Amino acid changes in a minibinder against UPF0102 protein VCB98_03360

The target was UPF0102 protein VCB98_03360.

Target sequence: MSRERGKAAETFAEQWLAQKGLQPLERNLHLAGAELDLVMLDGDTVVFVEVRHRQQDDYGDGIETVSRRKRRLMARAAECFMATRGPDRDGRFDLIAIDGSLESPRIDWLPDAFDLDDI

Starting binder sequence: MELIFSYRGRSVEELIEAAEEIREEILEELREELRRGRISERELRRFERKFSWLIRLIRSMNVPGELKIERRGSEIYIYHRGFRISLRLRRRR

Here is the predicted structure of the unmutated complex.
């Protein structure tokens, strides 16, 4: 059931970001040996979004992170995507952490969570 | 260094004005840290870019209310209307 719960969280995050003005492009994209949870557009910038669903009652005490290995996998997939779908656009990586149930969530948005230069 | 700021605006314009005042206060502290070699120019520009993000978000939401900003070292947390935006000024290893 965690796979279906993860997809529900990804759907929620996509809709929430869309309400903030981002345009959905892709979901669950398998590319270059990695899965990109969400691909969205913010103006001319392609945004690759990692979604985390945490079963806690409040925001975490610190900022959520993505492991170095995961960042490298995401960057490789993003590079492939940009070469075919956005060669003249900028790219960025965001993280959405959702705490609690999806009916009553707390959302922690980390825009620009890491750069390609820091990988 | 910790900073806690809370502001309740009747309009989005008031929230943006309050956020800009907080921005300048944080920038003053960051410029001093830059002079002392505790952060880099890149880290300062990262803050500026991410704070511009906050301003754009507040404007696009067009919802007044409480804005709370906490700074804990290199981490900034912004709370508004039941969500949080988390900003990191420096990379973690």

All structures and binding effects described here were computed rather than measured, and they may be mistaken.

With Tyr79Phe and Leu87Ile in place in the starting binder, predicted binding fell. Binder Tyr79, on the third strand, had rested against target Tyr59, and Leu87, on the fourth, against target Pro111. The mutant could not be placed reliably on the target, so neither the missing hydroxyl nor the altered branching could be singled out. The starting design remained the current lead.

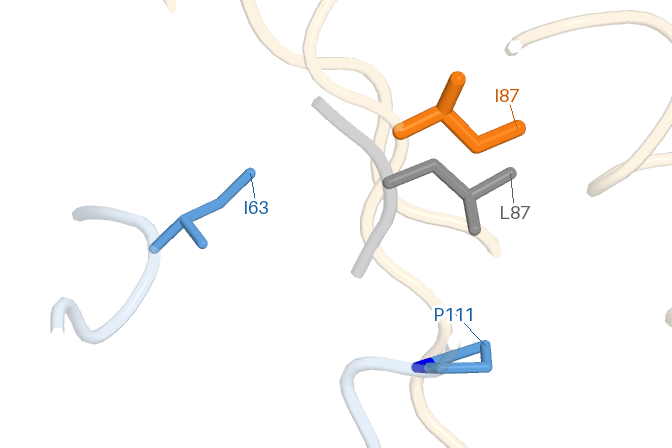
Leu87Ile overlaid on the earlier pose near target Ile63 and Pro111, with the old side chain gray, the new one orange and target residues blue. Only one of the repeated predictions is pictured each time, with dashes for its possible hydrogen bonds; a bond that most other predictions lack is treated as absent in the text.

The consequence of Arg46His and Tyr79Asn for complex formation was a predicted loss. From the binder's second helix, Arg46 had formed salt bridges with target Asp112, Asp115 and Asp118. Histidine is shorter and mostly uncharged, while asparagine offers no ring to lay against target Tyr59. Either change may have mattered, but the modelled complex was too uncertain to tell.

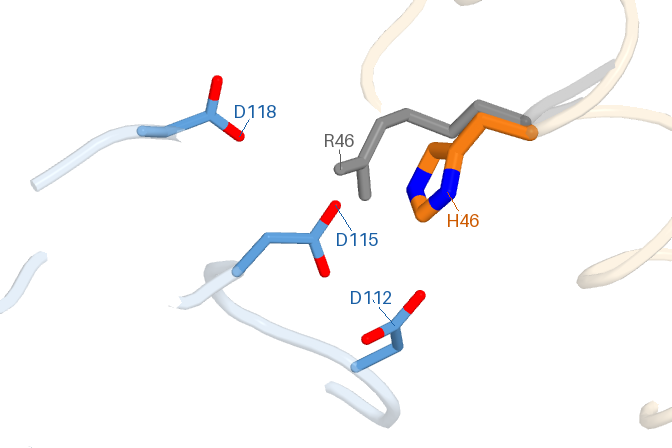
Arg46His overlaid on the earlier pose, with target Asp112, Asp115 and Asp118.

For Leu57Gln with Arg88Glu, the prediction was worse binding. Binder Leu57, on the second helix, had packed against target Lys20 and Trp109, and Arg88, on the fourth strand, against target Ile63. The changes put a polar amide at a largely nonpolar contact and reversed a charge, but no dependable pose emerged to show what either did.

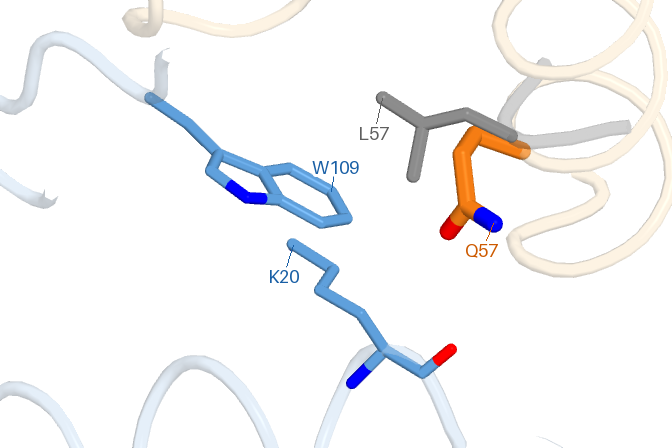
Leu57Gln overlaid on the earlier pose, with target Lys20 and Trp109.

Arg84Asp and Ile85Lys together weakened predicted affinity for the target. Binder Arg84 had joined the fourth strand to target Ile107 and Trp109 through backbone hydrogen bonds. It also lay against target Tyr59 and formed a salt bridge with Asp108, although target Arg54 was close by. Binder Ile85 had touched target Pro111. The mutant's position was unresolved, but an acid facing Asp108 and a charge at a nonpolar contact were both plausible liabilities.

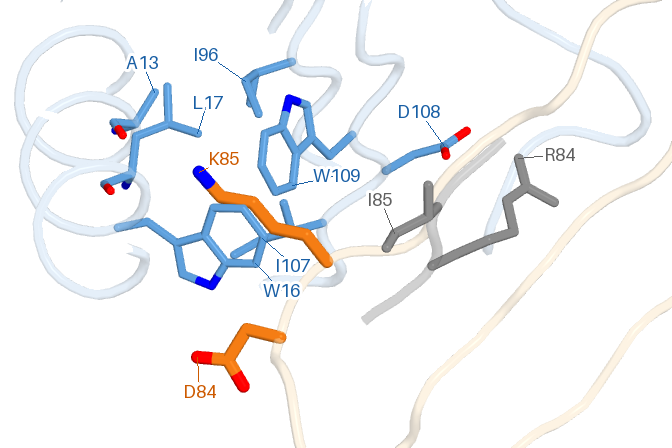
Arg84Asp and Ile85Lys overlaid on the earlier pose, with target residues including Trp16, Ile107, Asp108 and Trp109.

The result of Ser86Met alone was poorer predicted binding. Binder Ser86 had sat against target Ile63 and Leu110, hydrogen bonded to Asp108 and paired its backbone with Trp109. No trustworthy arrangement was found with methionine, which lacks the hydroxyl and may have been too large for this close approach between strands.

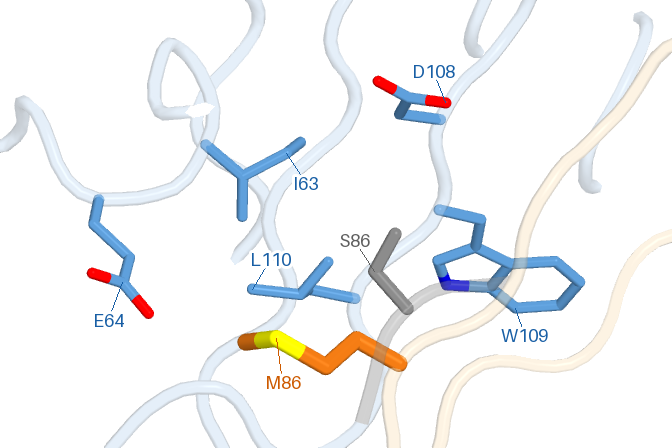
Ser86Met beside target Ile63, Glu64, Asp108, Trp109 and Leu110.

With Leu57Val and Tyr79Phe in place, computed binding dropped. Valine shortened the binder side chain that had met target Lys20 and Trp109, and its branching is less suited to a helix. Phenylalanine kept a ring at the position facing target Tyr59. The complex was poorly defined, and since Tyr79Phe again had a partner, its own effect remained unknown.

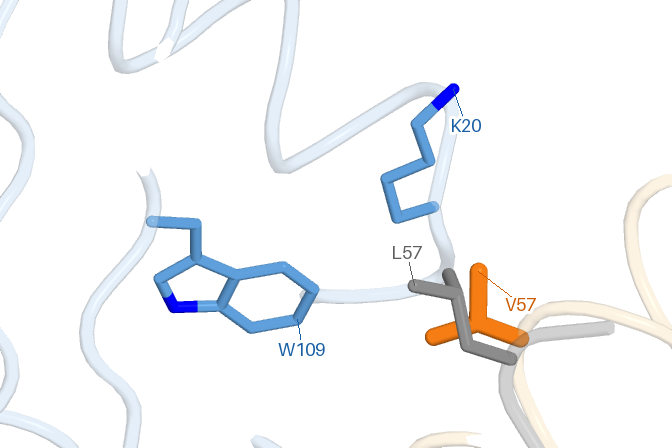
Leu57Val overlaid on the earlier pose, with target Lys20 and Trp109.

The effect of Lys50Glu and Arg84Leu on complex formation was a modelled loss. Binder Lys50, on the second helix, had lain against target Asp112 and hydrogen bonded to its backbone. Glutamate would bring a like charge toward that aspartate, and leucine at binder position 84 could not keep the salt bridge to target Asp108. Without a credible pose, both explanations remained inferences.

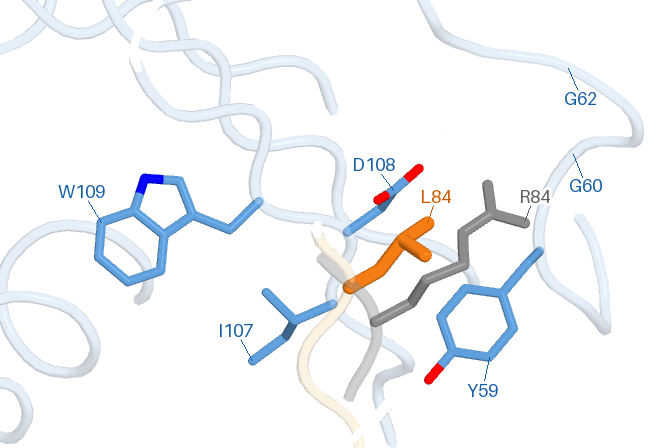
Arg84Leu overlaid on the earlier pose, with target residues including Tyr59, Ile107, Asp108 and Trp109.

For Arg49Gln with Arg88Lys, the computed verdict was worse binding. Neutral glutamine on the binder's second helix could not reproduce the salt bridge from Arg49 to target Asp112. Lysine kept the charge of binder Arg88 but changed the shape presented to target Ile63. The mutant had no well-supported placement, and the cause of the decline was unclear.

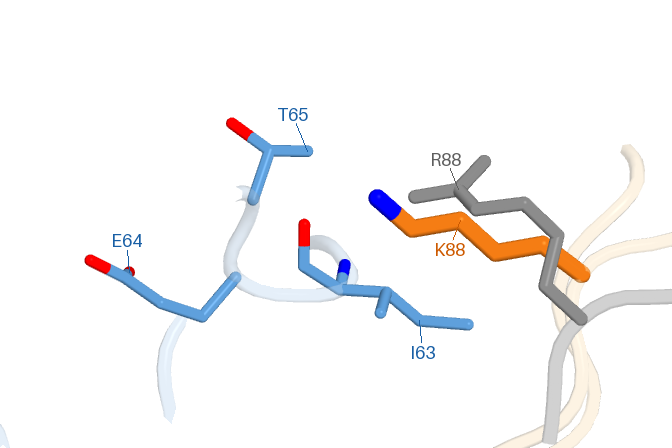
Arg88Lys overlaid on the earlier pose, with target Ile63, Glu64 and Thr65.

Arg49Ala and Tyr77Trp left predicted affinity about where it was. The binder, however, adopted a different pose. Its Ala49 only grazed target Ile119, in place of the former salt bridge to Asp112. On the third strand, Trp77 made no consistent contact, whereas Tyr77 had covered target Gly62 and Ile63. The level outcome therefore said little about whether the original pose tolerated either change, and neither was kept.

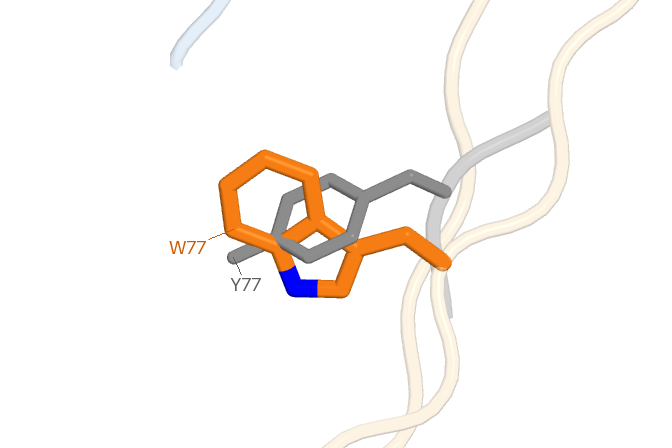
Tyr77Trp with the old binder overlaid on the new pose, where no target residue was near enough to be drawn.

The outcome of Lys50Ala was improved predicted binding. The binder gave up its lysine's contact and hydrogen bond with target Asp112, and the alanine just brushed target Pro111. Elsewhere, binder Arg42 gained contact with target Asp115, Arg46 with Asp112, and Leu57 with Trp16, while binder Arg56 no longer lay near the like charge of target Arg92. Removing the long side chain may have let the helix settle more favorably. This mutant became the current lead.

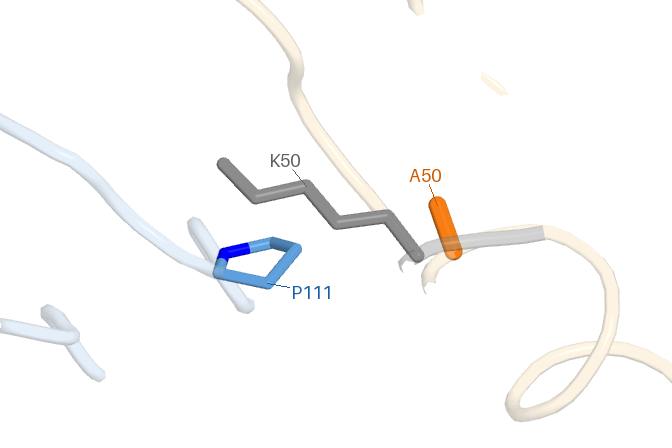
Lys50Ala near target Pro111, with the old binder overlaid on the new pose.

With Ser86Gly in place, predicted binding fell sharply. No reliable complex was obtained. Glycine removed the binder hydroxyl available to target Asp108 and would make the strand pairing with target Trp109 more flexible. Since methionine had also fared poorly here, bulk alone could not explain the position's sensitivity, and serine's hydrogen bond seemed a likely factor.

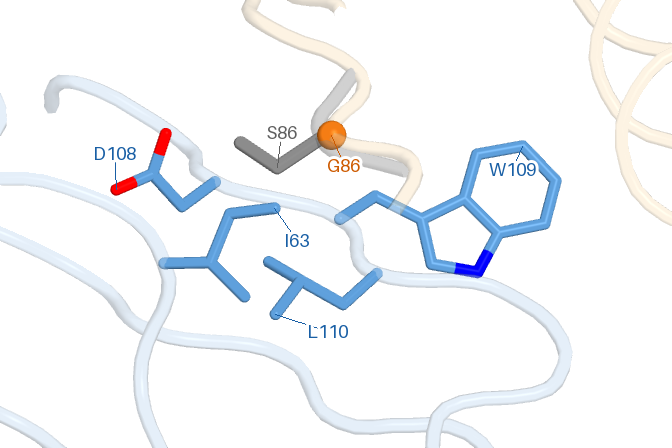
Ser86Gly beside target Ile63, Asp108, Trp109 and Leu110.

The consequence of Leu57Ala and Glu75Ser for complex formation was a predicted gain. Binder Ala57 still met target Lys20 but no longer reached Trp16. On the third strand, Ser75 retained the glutamate's contact with target Ile63, although binder Ser86 lost its own. Alanine suits a helix, and serine removed a negative charge facing an acid-rich target, but the contacts did not show which change helped. Both were carried into the current lead.

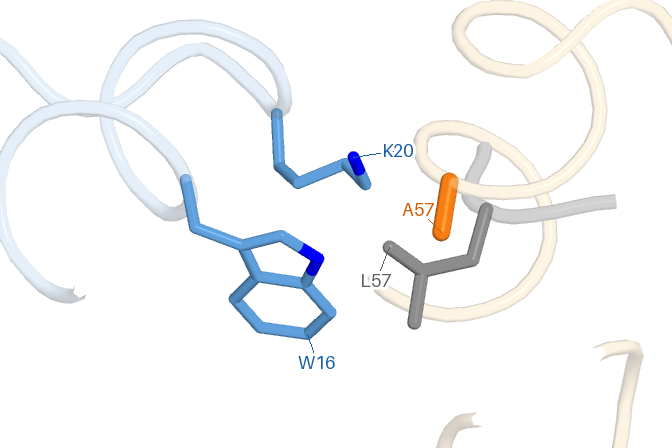
Leu57Ala beside target Trp16 and Lys20.

For Gly82Pro, the modelled call was worse binding. In the loop before the binder's fourth strand, proline preserved glycine's backbone hydrogen bonds to target Tyr59 and Ile107. Binder Arg56 gained a hydrogen bond to the backbone of target Lys20, but binder Arg81 came near the like charge of target Arg106. That repulsion, or strain from a rigid residue in the turn, may have accounted for the decline.

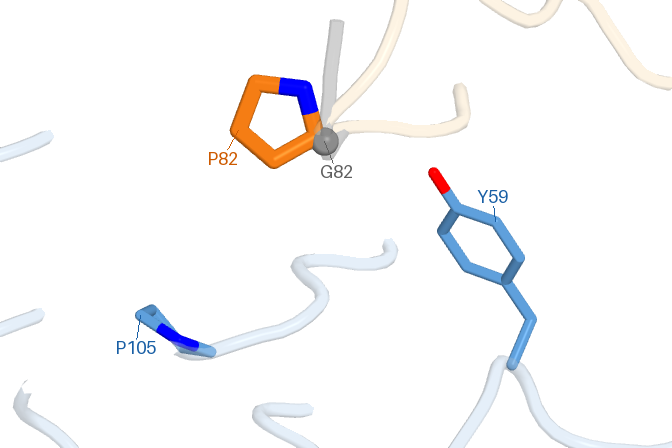
Gly82Pro beside target Tyr59 and Pro105.

Arg42Pro and Arg56Tyr greatly weakened predicted affinity. Both positions lay on the binder's second helix, where Arg42 had formed salt bridges with target Asp115 and Asp117, and Arg56 with target Asp42. Neither replacement could maintain those charge pairs, and proline could also have distorted the helix. The mutant's pose was too doubtful to separate these effects.

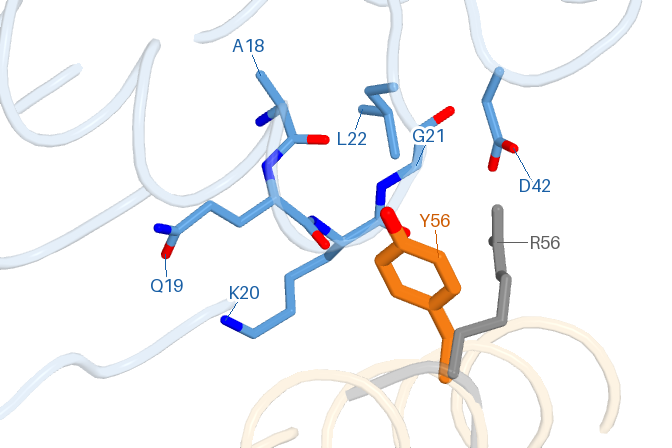
Arg56Tyr overlaid on the earlier pose, with target residues including Gln19, Lys20, Leu22 and Asp42.

The result of Ser86His and Arg92Gln was much poorer predicted binding. Binder His86 kept the backbone pairing with target Trp109 and the contact with Leu110, but lost the hydrogen bond to Asp108. Binder Arg42, Tyr77 and Ile85 also stopped packing against target Asp115, Ile63 and Trp109, respectively. Position 92, in the binder's tail, had no lasting contact before or after. Histidine was thus the likelier cause, consistent with the other replacements of Ser86.

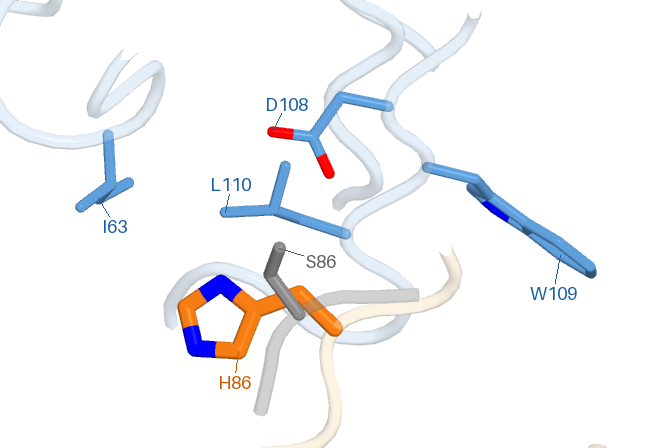
Ser86His beside target Ile63, Asp108, Trp109 and Leu110.

With Tyr79Phe and Ile85Tyr in place, computed binding fell steeply. Binder Ile85 had nestled against target Trp109 and Pro111, where a larger ring with a polar tip might not fit. Binder position 79, opposite target Tyr59, again lost its hydroxyl. The model gave no convincing arrangement, so either change could have been responsible.

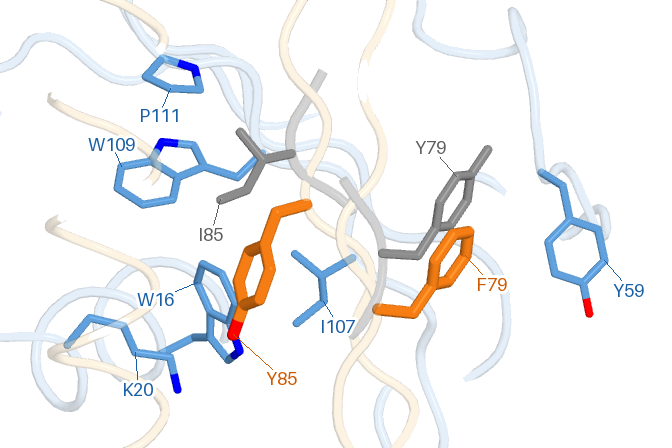
Ile85Tyr and Tyr79Phe, with target residues including Trp16, Tyr59, Trp109 and Pro111.

Arg72His made essentially no difference to predicted complex formation. Arg72, on the binder's second strand, had hydrogen bonded to the backbone of target Asp61, whereas histidine found no regular partner. Binder Trp53 gained a hydrogen bond to target Asp42 and Ser86 regained contact with Ile63, while binder Arg46 lost its salt bridge to target Asp112 and Leu87 left Pro111. These shifts may have offset one another, and the current lead kept its arginine.

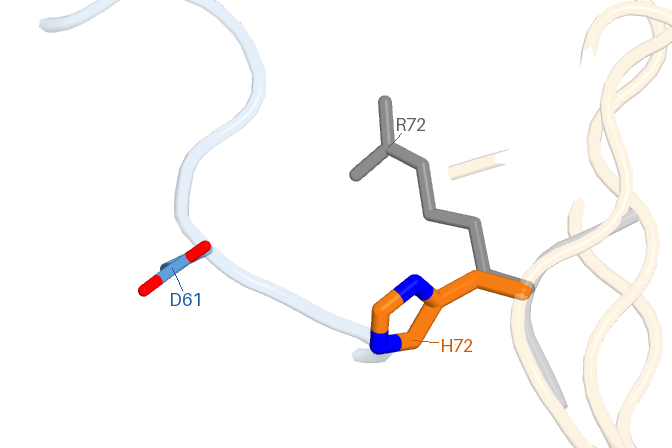
Arg72His beside target Asp61.

For Trp53Ala with Tyr77Phe, the prediction was far better binding. On the binder's second helix, Trp53 had contacted target Trp16, Lys20 and Trp109, and alanine retained only Trp109. Binder Phe77 still covered target Gly62 and Ile63 but lacked tyrosine's hydrogen bond to the Ile63 backbone. Binder Ser60 now touched and hydrogen bonded to target Lys20, and Arg49 packed against Asp112, while binder Arg46 lost its packing and salt bridge with Asp112 and Leu87 left Pro111. Removing the bulky indole may have let the helix sit closer, although neither change was tested alone. Both entered the current lead.

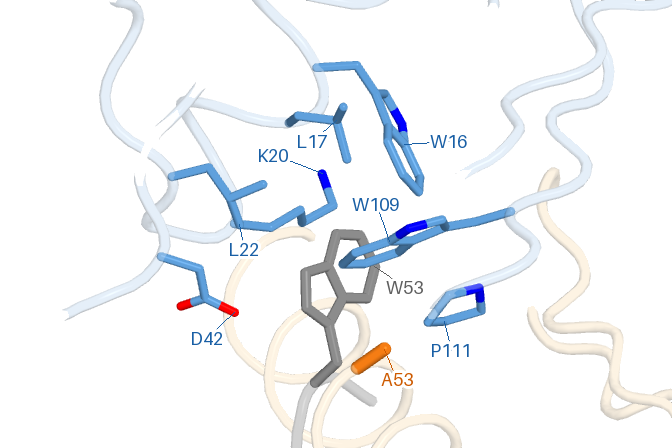
Trp53Ala, with target residues including Trp16, Lys20, Asp42 and Trp109.

Arg42Tyr and Ser75Lys markedly weakened modelled affinity for the target. Binder Tyr42 still lay against target Asp115, but the salt bridges to Asp115 and Asp117 were gone. Binder Lys75 packed against target Ile63, which serine had hardly reached, and formed a salt bridge with Asp61. Among other shifts, binder Ser60 lost its hydrogen bond to target Lys20. The new charge pair may not have compensated for those lost, though the two changes were not separated. Neither was kept.

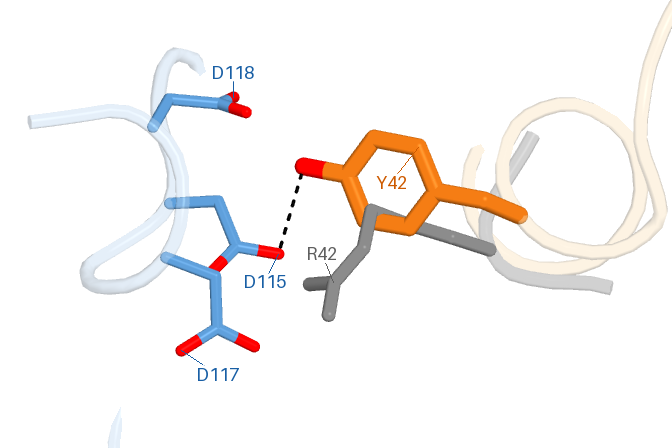
Arg42Tyr beside target Asp115, Asp117 and Asp118.

The best design overall carried Lys50Ala, Trp53Ala, Leu57Ala, Glu75Ser and Tyr77Phe. It was predicted to bind far better than the starting binder, and its interface was modelled with confidence.

Final binder sequence: MELIFSYRGRSVEELIEAAEEIREEILEELREELRRGRISERELRRFERAFSALIRAIRSMNVPGELKIERRGSSIFIYHRGFRISLRLRRRR

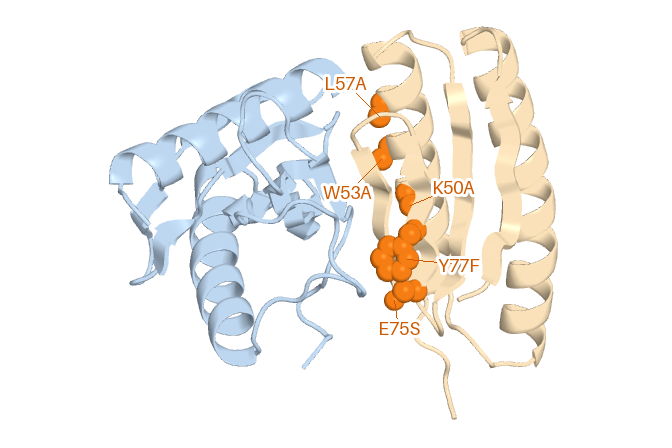
The final complex, with the target pale blue, the binder pale orange and side chains differing from the start shown as orange spheres.

Taken together, the predictions favored a binder whose backbone at positions 82, 84 and 86 paired with target Ile107 and Trp109. Along that strand, they favored binder Arg84 and the small hydroxyl side chain of Ser86 facing target Asp108, with Phe83 against target Trp16 and Ile85 against Trp109 and Pro111. On the neighboring strand, binder Phe77 and Tyr79 supplied rings for target Ile63 and Tyr59, beside a small, neutral Ser75.

On the second helix, the predictions favored alanine at binder positions 50, 53 and 57, along the target surface formed by Lys20, Trp109 and Pro111, with binder Ser60 hydrogen bonding to Lys20. Around these small residues, binder Arg42 paired with target Asp115 and Asp117, Arg49 with Asp112, and Arg56 with Asp42, while binder Arg46 reached the Asp112 backbone.

The clearest changes to avoid were replacement of binder Ser86 and proline at position 82. Mutants that altered binder Arg42, Arg46, Arg56, Tyr79, Arg84, Ile85 or Arg88 were also predicted to bind less well, but always carried a second change. Single changes isolated only the preferences for Ala50, Gly82 and Ser86, so the others remained more tentative.